# Mutating a nanobody against a Maricaulis endonuclease domain-containing protein

A tryptophan just past the end of a helix marked the site studied on this target, an endonuclease domain-containing protein from Maricaulis sp. The site also took in a largely hydrophobic strand and a helical face bearing glutamates. The binder was a 125-residue nanobody.

Target sequence: MSNSSVRLSDPSSARDSRPRRYQDARIALWKRICARQLGGYDFRPDAVIAGHTVDFACETAHLAIDIHSGDTAEAAVFDEARIADIEASGYLVLHIWQNDILHEPDKLMPMIARALTWRGSDPDADGRAPG

Starting nanobody: QVQLVESGGGSVQAGGSLRLSCAASGTTFSLKSMGWFRQAPGKEREGVAALRTRGGATYYADSVKGRFTVSLDNAKNTVYLQMNSLKPEDTALYYCAAQTSYGYFPGFDDNIDYWGQGTQVTVSA

Structure prediction before any mutation:
Amino acid sequence: MSNSSVRLSDPSSARDSRPRRYQDARIALWKRICARQLGGYDFRPDAVIAGHTVDFACETAHLAIDIHSGDTAEAAVFDEARIADIEASGYLVLHIWQNDILHEPDKLMPMIARALTWRGSDPDADGRAPG
Amino acid sequence: QVQLVESGGGSVQAGGSLRLSCAASGTTFSLKSMGWFRQAPGKEREGVAALRTRGGATYYADSVKGRFTVSLDNAKNTVYLQMNSLKPEDTALYYCAAQTSYGYFPGFDDNIDYWGQGTQVTVSA
Repeated sequence: MSNSSVRLSDPSSARDSRPRRYQDARIALWKRICARQLGGYDFRPDAVIAGHTVDFACETAHLAIDIHSGDTAEAAVFDEARIADIEASGYLVLHIWQNDILHEPDKLMPMIARALTWRGSDPDADGRAPG
Repeated sequence: QVQLVESGGGSVQAGGSLRLSCAASGTTFSLKSMGWFRQAPGKEREGVAALRTRGGATYYADSVKGRFTVSLDNAKNTVYLQMNSLKPEDTALYYCAAQTSYGYFPGFDDNIDYWGQGTQVTVSA
């Protein structure tokens, strides 16, 4: 068994430290969305929506973010009842893969920014990002 | 399996309205999101509007926000696109799209599982 051939999505690699990679991704995403730096939208960590805690939420856009430890949608386990509860309250839950945060953030951040604007509201009345 | 059939396209003058329909049949309980894309001649296909089939959360491209409304009739498994205040720039072939999995962006990301065949919308000046 060769250590030199480790791949992303390798089952042995995926078993290493799921909570550590999740926390790294959570910290990395927070660094990019805090302080209204993504389009002027305000995010809260550990927001509670319909009795469920999400990783981040933007109240103005009614957008919640959940970070998943799987590499693809097929590998992810989704709590359908939780998603339904949150979305029935008017929020949309974005399901973001931890590896995309860690390895492809430049591709991911424009997608999140687009989701915020396409939810149909500005971050405030003047529509300007802070700074 | 799911089949999507669009209808309601046509020609209209600028400022007019059209309502597109997309009837879904088959294993429609598996669908997480449905929505609309469009492709104008010489341009790339782009997302227009989408919704989550449970809970009803909606998305709209900036170019159509405030003018278009996407909605779902669960009893008929039919998604609608109400297009108001149409502009010549809205001229395109409109496609219904559906996903069986969650993605970053319901109805707009690269994980579209099912496409309709398209219905033409033409808006004249």

All structures and changes in binding were computed, and none was measured at the bench. Residues are numbered sequentially along each chain, not by an antibody scheme. At each step, a script mutated the working design, meaning the best nanobody so far.

## Step 1

Carrying Tyr102 to Glu and Phe108 to Arg, the modelled complex appeared less stable than the starting one. In the binder's CDR3 loop, Tyr102 had rested against target Phe78, Glu80, Ile83 and His95 and hydrogen-bonded to Glu80, while Phe108 had met target Trp118. The variant could not be placed reliably, but charges were plausibly poor substitutes for these rings.

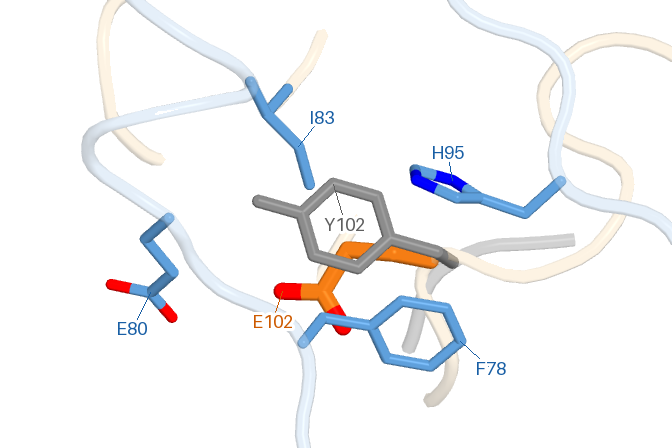
Tyr102 to Glu is shown with target Phe78, Glu80, Ile83 and His95, the old side chain gray, the new one orange and the target's residues blue. Only one of the repeated predictions is pictured each time, with dashes for its possible hydrogen bonds; the text counts only contacts that most of the models share.

## Step 2

Within the binder, Gly55 to Asn and Tyr102 to Arg sharply decreased predicted affinity. Gly55, in CDR2, had only grazed target Glu87 and Ala88. Arginine might have paired with target Glu80, yet no dependable arrangement emerged, suggesting that opposite charge could not replace the ring's packing.

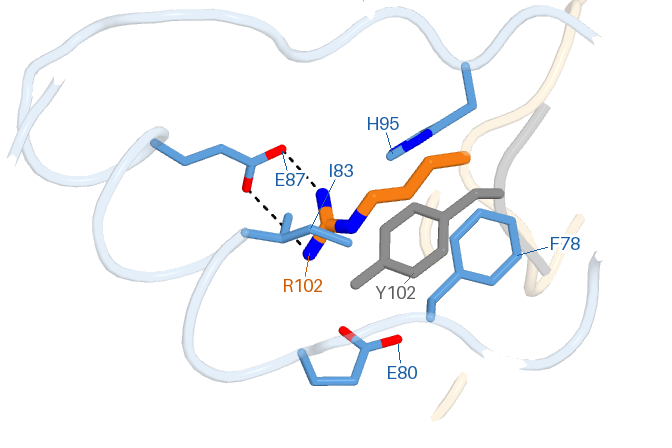
Tyr102 to Arg is shown with target Phe78, Glu80, Ile83 and His95.

## Step 3

The expected effect of Tyr102 to Asn, Phe105 to Gln and Asp109 to Glu was much weaker binding. Phe105 had touched target Ala115, whereas Asp109 had no lasting partner. Replacing CDR3 rings with polar amides probably cost hydrophobic contact, though the new geometry was uncertain.

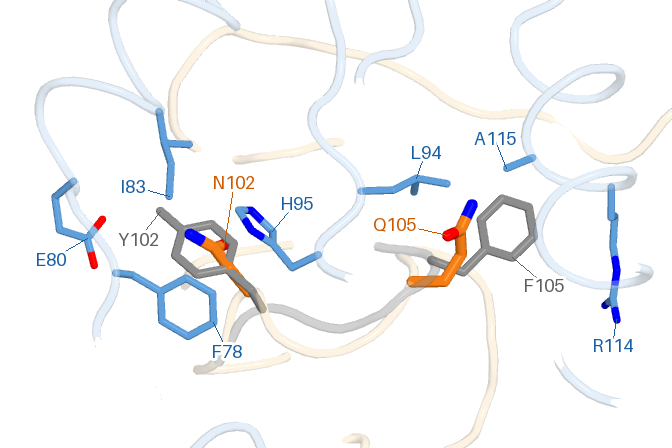
Tyr102 to Asn and Phe105 to Gln are overlaid on the earlier pose, with target Phe78, His95 and Ala115.

## Step 4

With Arg52 to Tyr, Tyr104 to Leu and Phe105 to Glu, the predicted complex looked far less stable. Arg52 had formed a salt bridge with target Glu87 and a hydrogen bond to the target's Val93 backbone. Tyr104 had covered target His95 through Trp97, Leu108 and Met111, and hydrogen-bonded to Asp100. Without a trustworthy pose, no single cause could be identified.

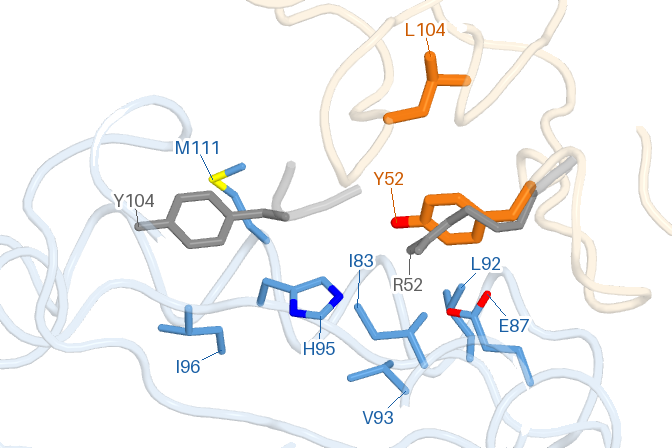
Tyr104 to Leu and Arg52 to Tyr are overlaid on the earlier pose, with target Glu87, Val93, His95 and Met111.

## Step 5

Changing Arg54 to Ala, Ser101 to Thr and Asp109 to Phe left predicted affinity about the same, and the mutations were not kept. The binder shifted and lost Arg54's salt bridge to target Glu80, while positions 101 and 109 stayed unengaged. That bridge may have been dispensable because binder Lys32 also paired with Glu80.

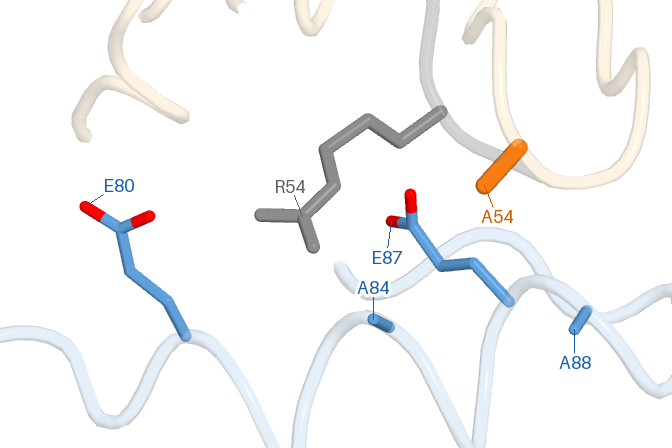
Arg54 to Ala is shown with target Glu80, Ala84, Glu87 and Ala88.

## Step 6

The computed effect of Gly55 to Asn, Ala57 to Pro and Tyr104 to Arg was weaker binding. Arg104 made a salt bridge with target Asp100 and still reached Met111, but gave up tyrosine's packing along the strand. Position 57 moved from target Leu92 to Glu87, and binder Arg52 and Thr58 lost hydrogen bonds. The new charge pair apparently did not cover those losses.

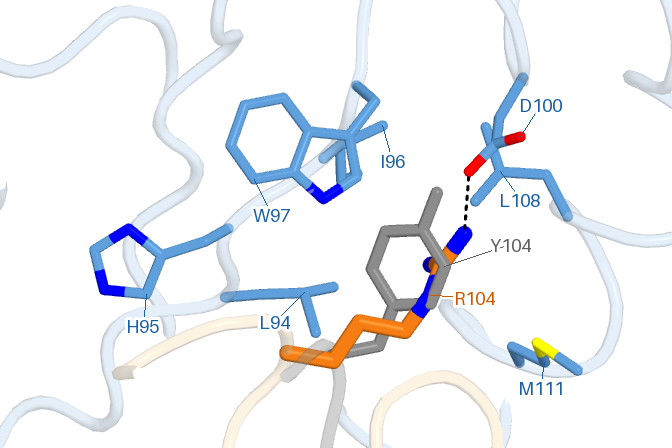
Tyr104 to Arg is shown with target His95, Trp97, Asp100 and Met111.

## Step 7

Carrying Ala57 to Asp and Tyr102 to Phe, the modelled complex appeared much less stable and had no clear orientation. Ala57 had sat against target Leu92, a hydrophobic setting near acidic Glu87 that probably disfavored aspartate. Phenylalanine also lacked the hydroxyl that had bonded to target Glu80. Either mutation could have been responsible.

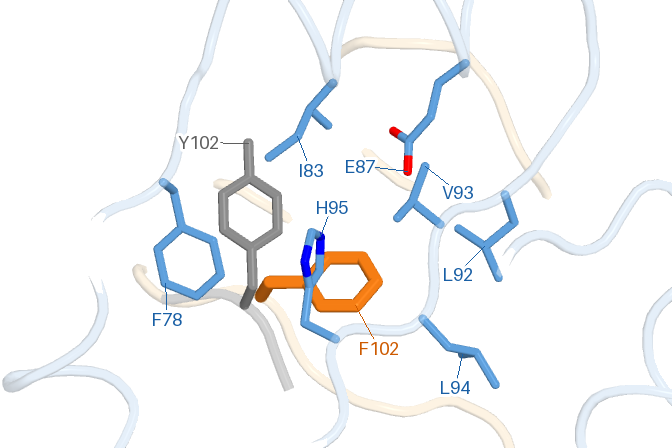
Tyr102 to Phe is overlaid on the earlier pose, with target Phe78, Ile83 and His95.

## Step 8

Within the binder, Arg52 to Phe and Tyr104 to Ile greatly reduced predicted affinity. The docking was unresolved, but neither nonpolar replacement could have reproduced the salt bridge to target Glu87 or the side-chain hydrogen bond to target Asp100. The starting nanobody remained the working design.

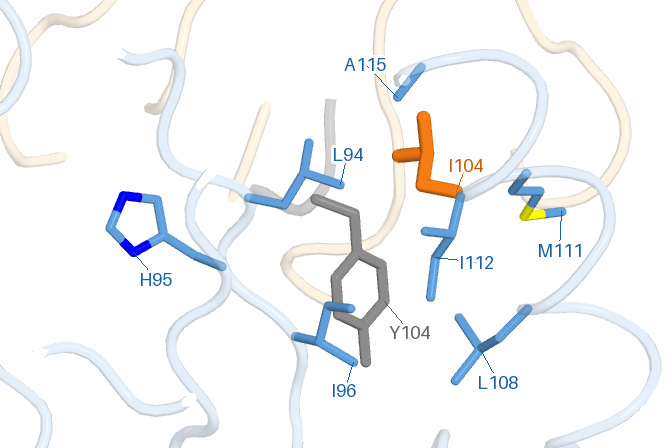
Tyr104 to Ile is shown with target Leu94, His95, Ile96 and Met111.

## Step 9

The expected effect of Gly55 to Ser, Ala57 to Val and Tyr104 to Gly was much stronger binding, and all three entered the working design. Gly104 traded tyrosine's broad packing for a backbone-to-backbone hydrogen bond with target His95, perhaps because removing the side chain let the loop approach the strand.

In the shifted pose, Val57 met target Glu87 and binder Thr58 bonded to target Ser121 instead of Arg119, while Ser55 had no consistent partner. The gain could not be credited to one mutation.

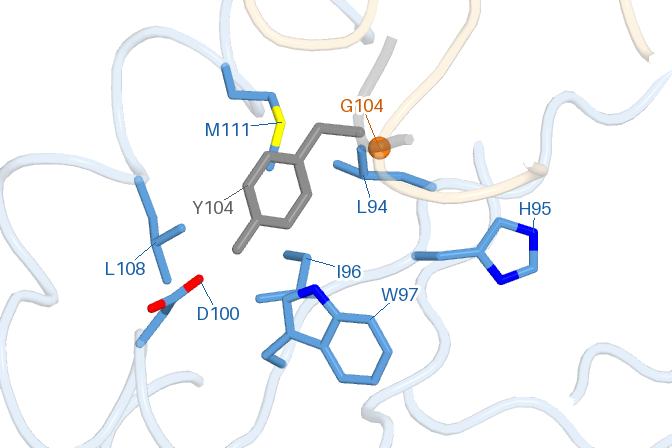
Tyr104 to Gly is shown with target His95, Ile96, Trp97 and Asp100.

## Step 10

With Tyr59 to Val and Pro106 to Phe, the predicted complex appeared more stable, and both were kept. Tyr59 had spanned target Glu87, Tyr91, Leu92, Trp118 and Gly120; valine retained only Trp118, and Phe106 made no persistent contact. These local changes did not explain the gain. It may have come from an accompanying shift, which brought binder Arg52 onto target Leu92 and restored its bond to the Val93 backbone.

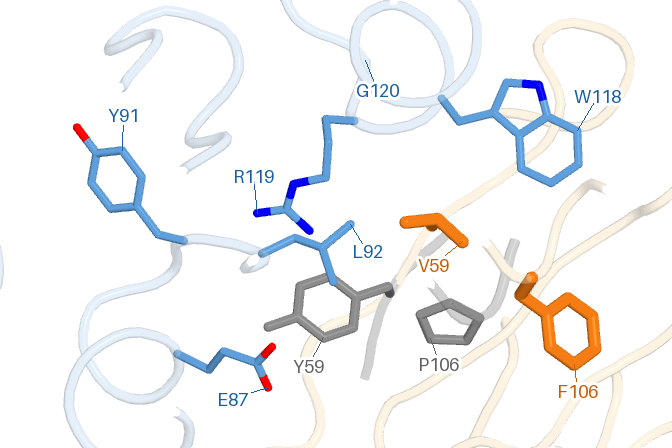
Tyr59 to Val and Pro106 to Phe are shown with target Tyr91, Leu92 and Trp118.

## Step 11

Changing Ser55 to His, Tyr102 to Arg and Gly107 to Leu steeply lowered computed affinity. By then, Ser55 hydrogen-bonded to target Glu87, and Gly107's backbone to target Arg114. No reliable complex emerged; crowding at these small residues may have compounded the loss of the Tyr102 ring.

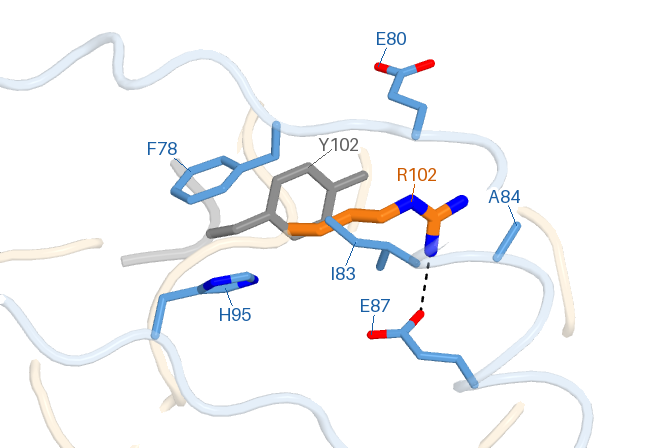
Tyr102 to Arg is shown with target Phe78, Glu80, Ile83 and His95.

## Step 12

The predicted effect of Ser55 to Asp and Phe108 to Tyr was far weaker binding, with the binder's placement left in doubt. Aspartate probably repelled target Glu87, serine's former partner. Tyrosine also added a polar hydroxyl to a ring that had lain against target Pro110, Met111 and Arg114.

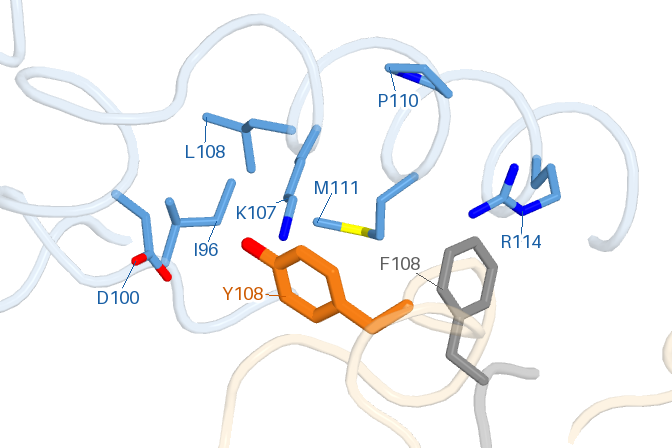
Phe108 to Tyr is shown with target Pro110, Met111 and Arg114.

## Step 13

Carrying Arg54 to Gly, Tyr102 to Phe and Phe105 to Asp, the modelled complex appeared far less stable. Phe105 had nestled among target Leu92, Leu94, Met111, Arg114, Ala115 and Trp118, where burying a carboxylate would likely be costly. The loss of Arg54's salt bridge and Tyr102's hydroxyl, together with an uncertain pose, kept that reading tentative.

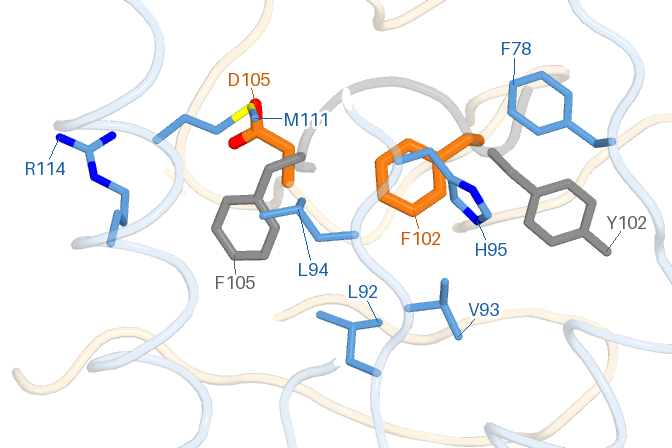
Tyr102 to Phe and Phe105 to Asp are overlaid on the earlier pose, with target Phe78, Leu92, Leu94 and Met111.

## Step 14

Within the binder, Val59 to Ser, Gly104 to Leu and Gly107 to Lys greatly decreased predicted affinity. Ser59 still touched target Trp118, Leu104 reached target Leu94 and Met111, and Lys107 also met Met111. However, binder Phe105 lost target Met111 and Arg114, and backbone hydrogen bonds from binder positions 60 and 107 disappeared. Bulk in place of the glycines seemed to displace better contacts.

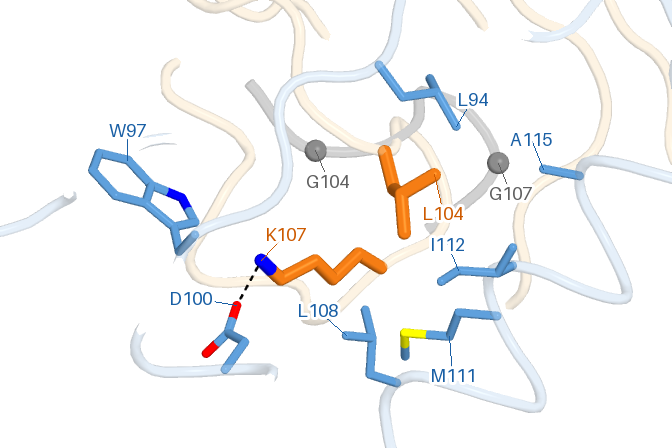
Gly104 to Leu and Gly107 to Lys are shown with target Leu94, Leu108 and Met111.

## Step 15

The expected effect of Gly103 to Ser, Phe105 to Met and Gly107 to Ala was weaker binding. Ser103 gained packing against target Phe78, but Met105 kept only target Leu92 from the ring's former surroundings, and Ala107 lost the bond to target Arg114. A flexible hydrophobic chain apparently filled this surface less well than a broad ring.

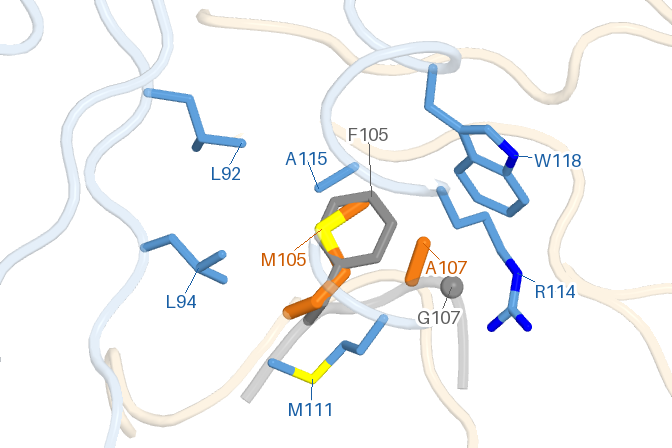
Phe105 to Met and Gly107 to Ala are shown with target Leu92, Met111, Arg114 and Trp118.

## Step 16

With Val57 to Ala, Val59 to Tyr and Gly103 to Leu, the computed complex appeared more stable, and this variant became the working design. Where glycine had only brushed the surface, Leu103 lay against target Ala73, Phe78, His95, Ile96 and Trp97. The restored Tyr59 hydrogen-bonded to the target's Tyr91 backbone and covered Leu92, Trp118 and Gly120, while Ala57 made little contact. Added burial at 103 and 59 plausibly shared the credit.

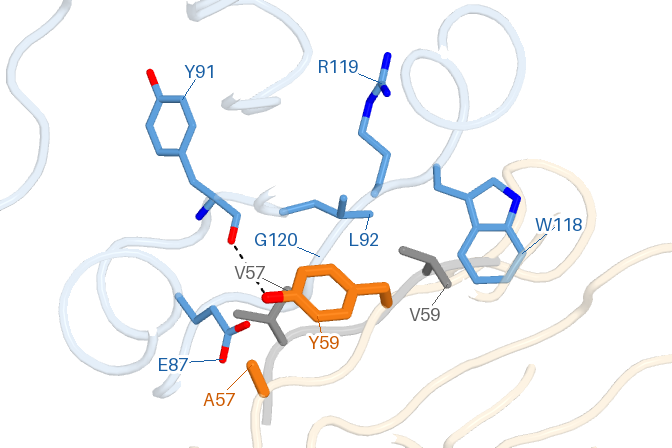
Val59 to Tyr and Val57 to Ala are shown with target Glu87, Tyr91, Leu92 and Trp118.

## Step 17

Changing Arg54 to Thr and Tyr59 to Val reduced predicted affinity. Thr54 lost the salt bridge to target Glu80, and Val59 gave up target Tyr91 and Leu92 while keeping Trp118. Valine had been part of a gain in step 10, so its value may have depended on its neighbors, or the loss here came from position 54.

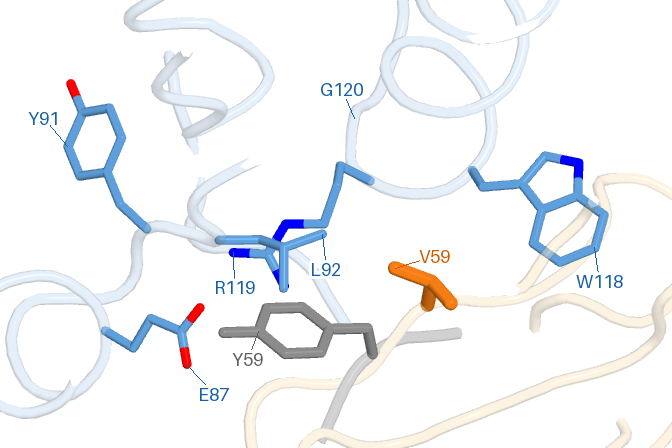
Tyr59 to Val is shown with target Tyr91, Leu92, Trp118 and Arg119.

## Step 18

The computed effect of Tyr59 to Glu, Tyr102 to Thr and Asp110 to Leu was much weaker binding. These mutations removed well-packed rings and Asp110's salt bridge to target Lys107. The combined loss was a plausible cause, although no credible pose was available to confirm it.

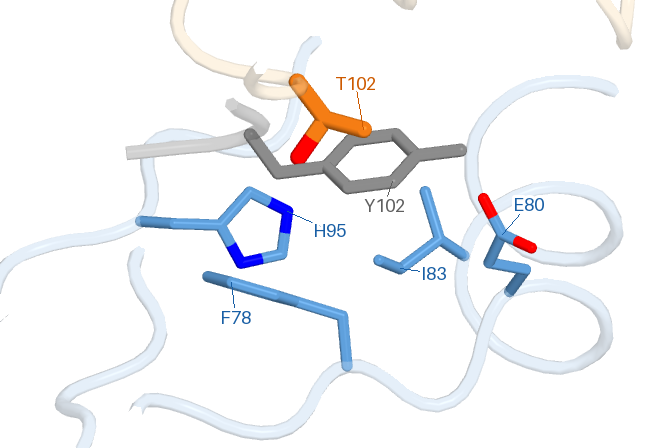
Tyr102 to Thr is overlaid on the earlier pose, with target Phe78, Glu80, Ile83 and His95.

## The final design and what the predictions favored

The best design came from step 16. It differed from the start by Gly55 to Ser, Gly103 to Leu, Tyr104 to Gly and Pro106 to Phe, and was predicted to bind far better, through a confidently modelled interface.

Final nanobody: QVQLVESGGGSVQAGGSLRLSCAASGTTFSLKSMGWFRQAPGKEREGVAALRTRSGATYYADSVKGRFTVSLDNAKNTVYLQMNSLKPEDTALYYCAAQTSYLGFFGFDDNIDYWGQGTQVTVSA

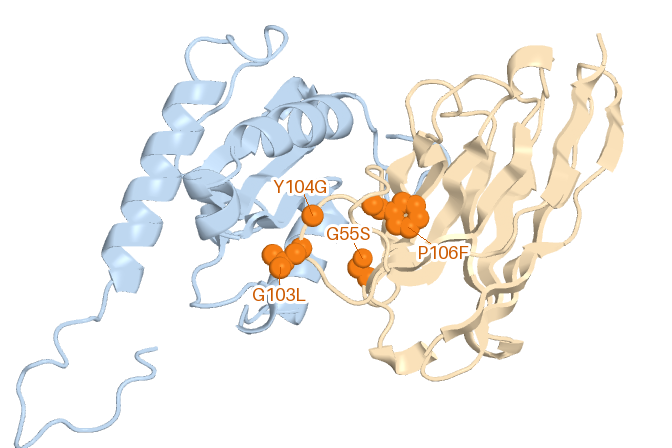
The final complex is shown with the target pale blue, the binder pale orange and the side chains that differ from the start as orange spheres.

In CDR3, the predictions favored large side chains around a glycine: Tyr102 against target Phe78, Glu80 and Ile83; Leu103 against target Phe78 and Trp97; Gly104 bonded to the target's His95 backbone; and Phe105 between the target's strand and Trp118. Further along, they favored keeping Gly107, with Phe108 on target Pro110 and Met111 and Asp110 beside target Lys107.

In CDR2, they favored positive or hydrogen-bonding partners for the target's glutamates: Arg52 and Ser55 for Glu87, and, less decisively, Arg54 joining CDR1's Lys32 at Glu80. Tyr59 covered target Leu92 and Trp118, though valine served in one background.

Variants fared worse whenever they replaced binder Arg52, Tyr102, Phe105 or Phe108, enlarged Gly104 or Gly107, or put an acid at 55, 57 or 59. Because every step combined mutations, these preferences remained inferences about predicted binding.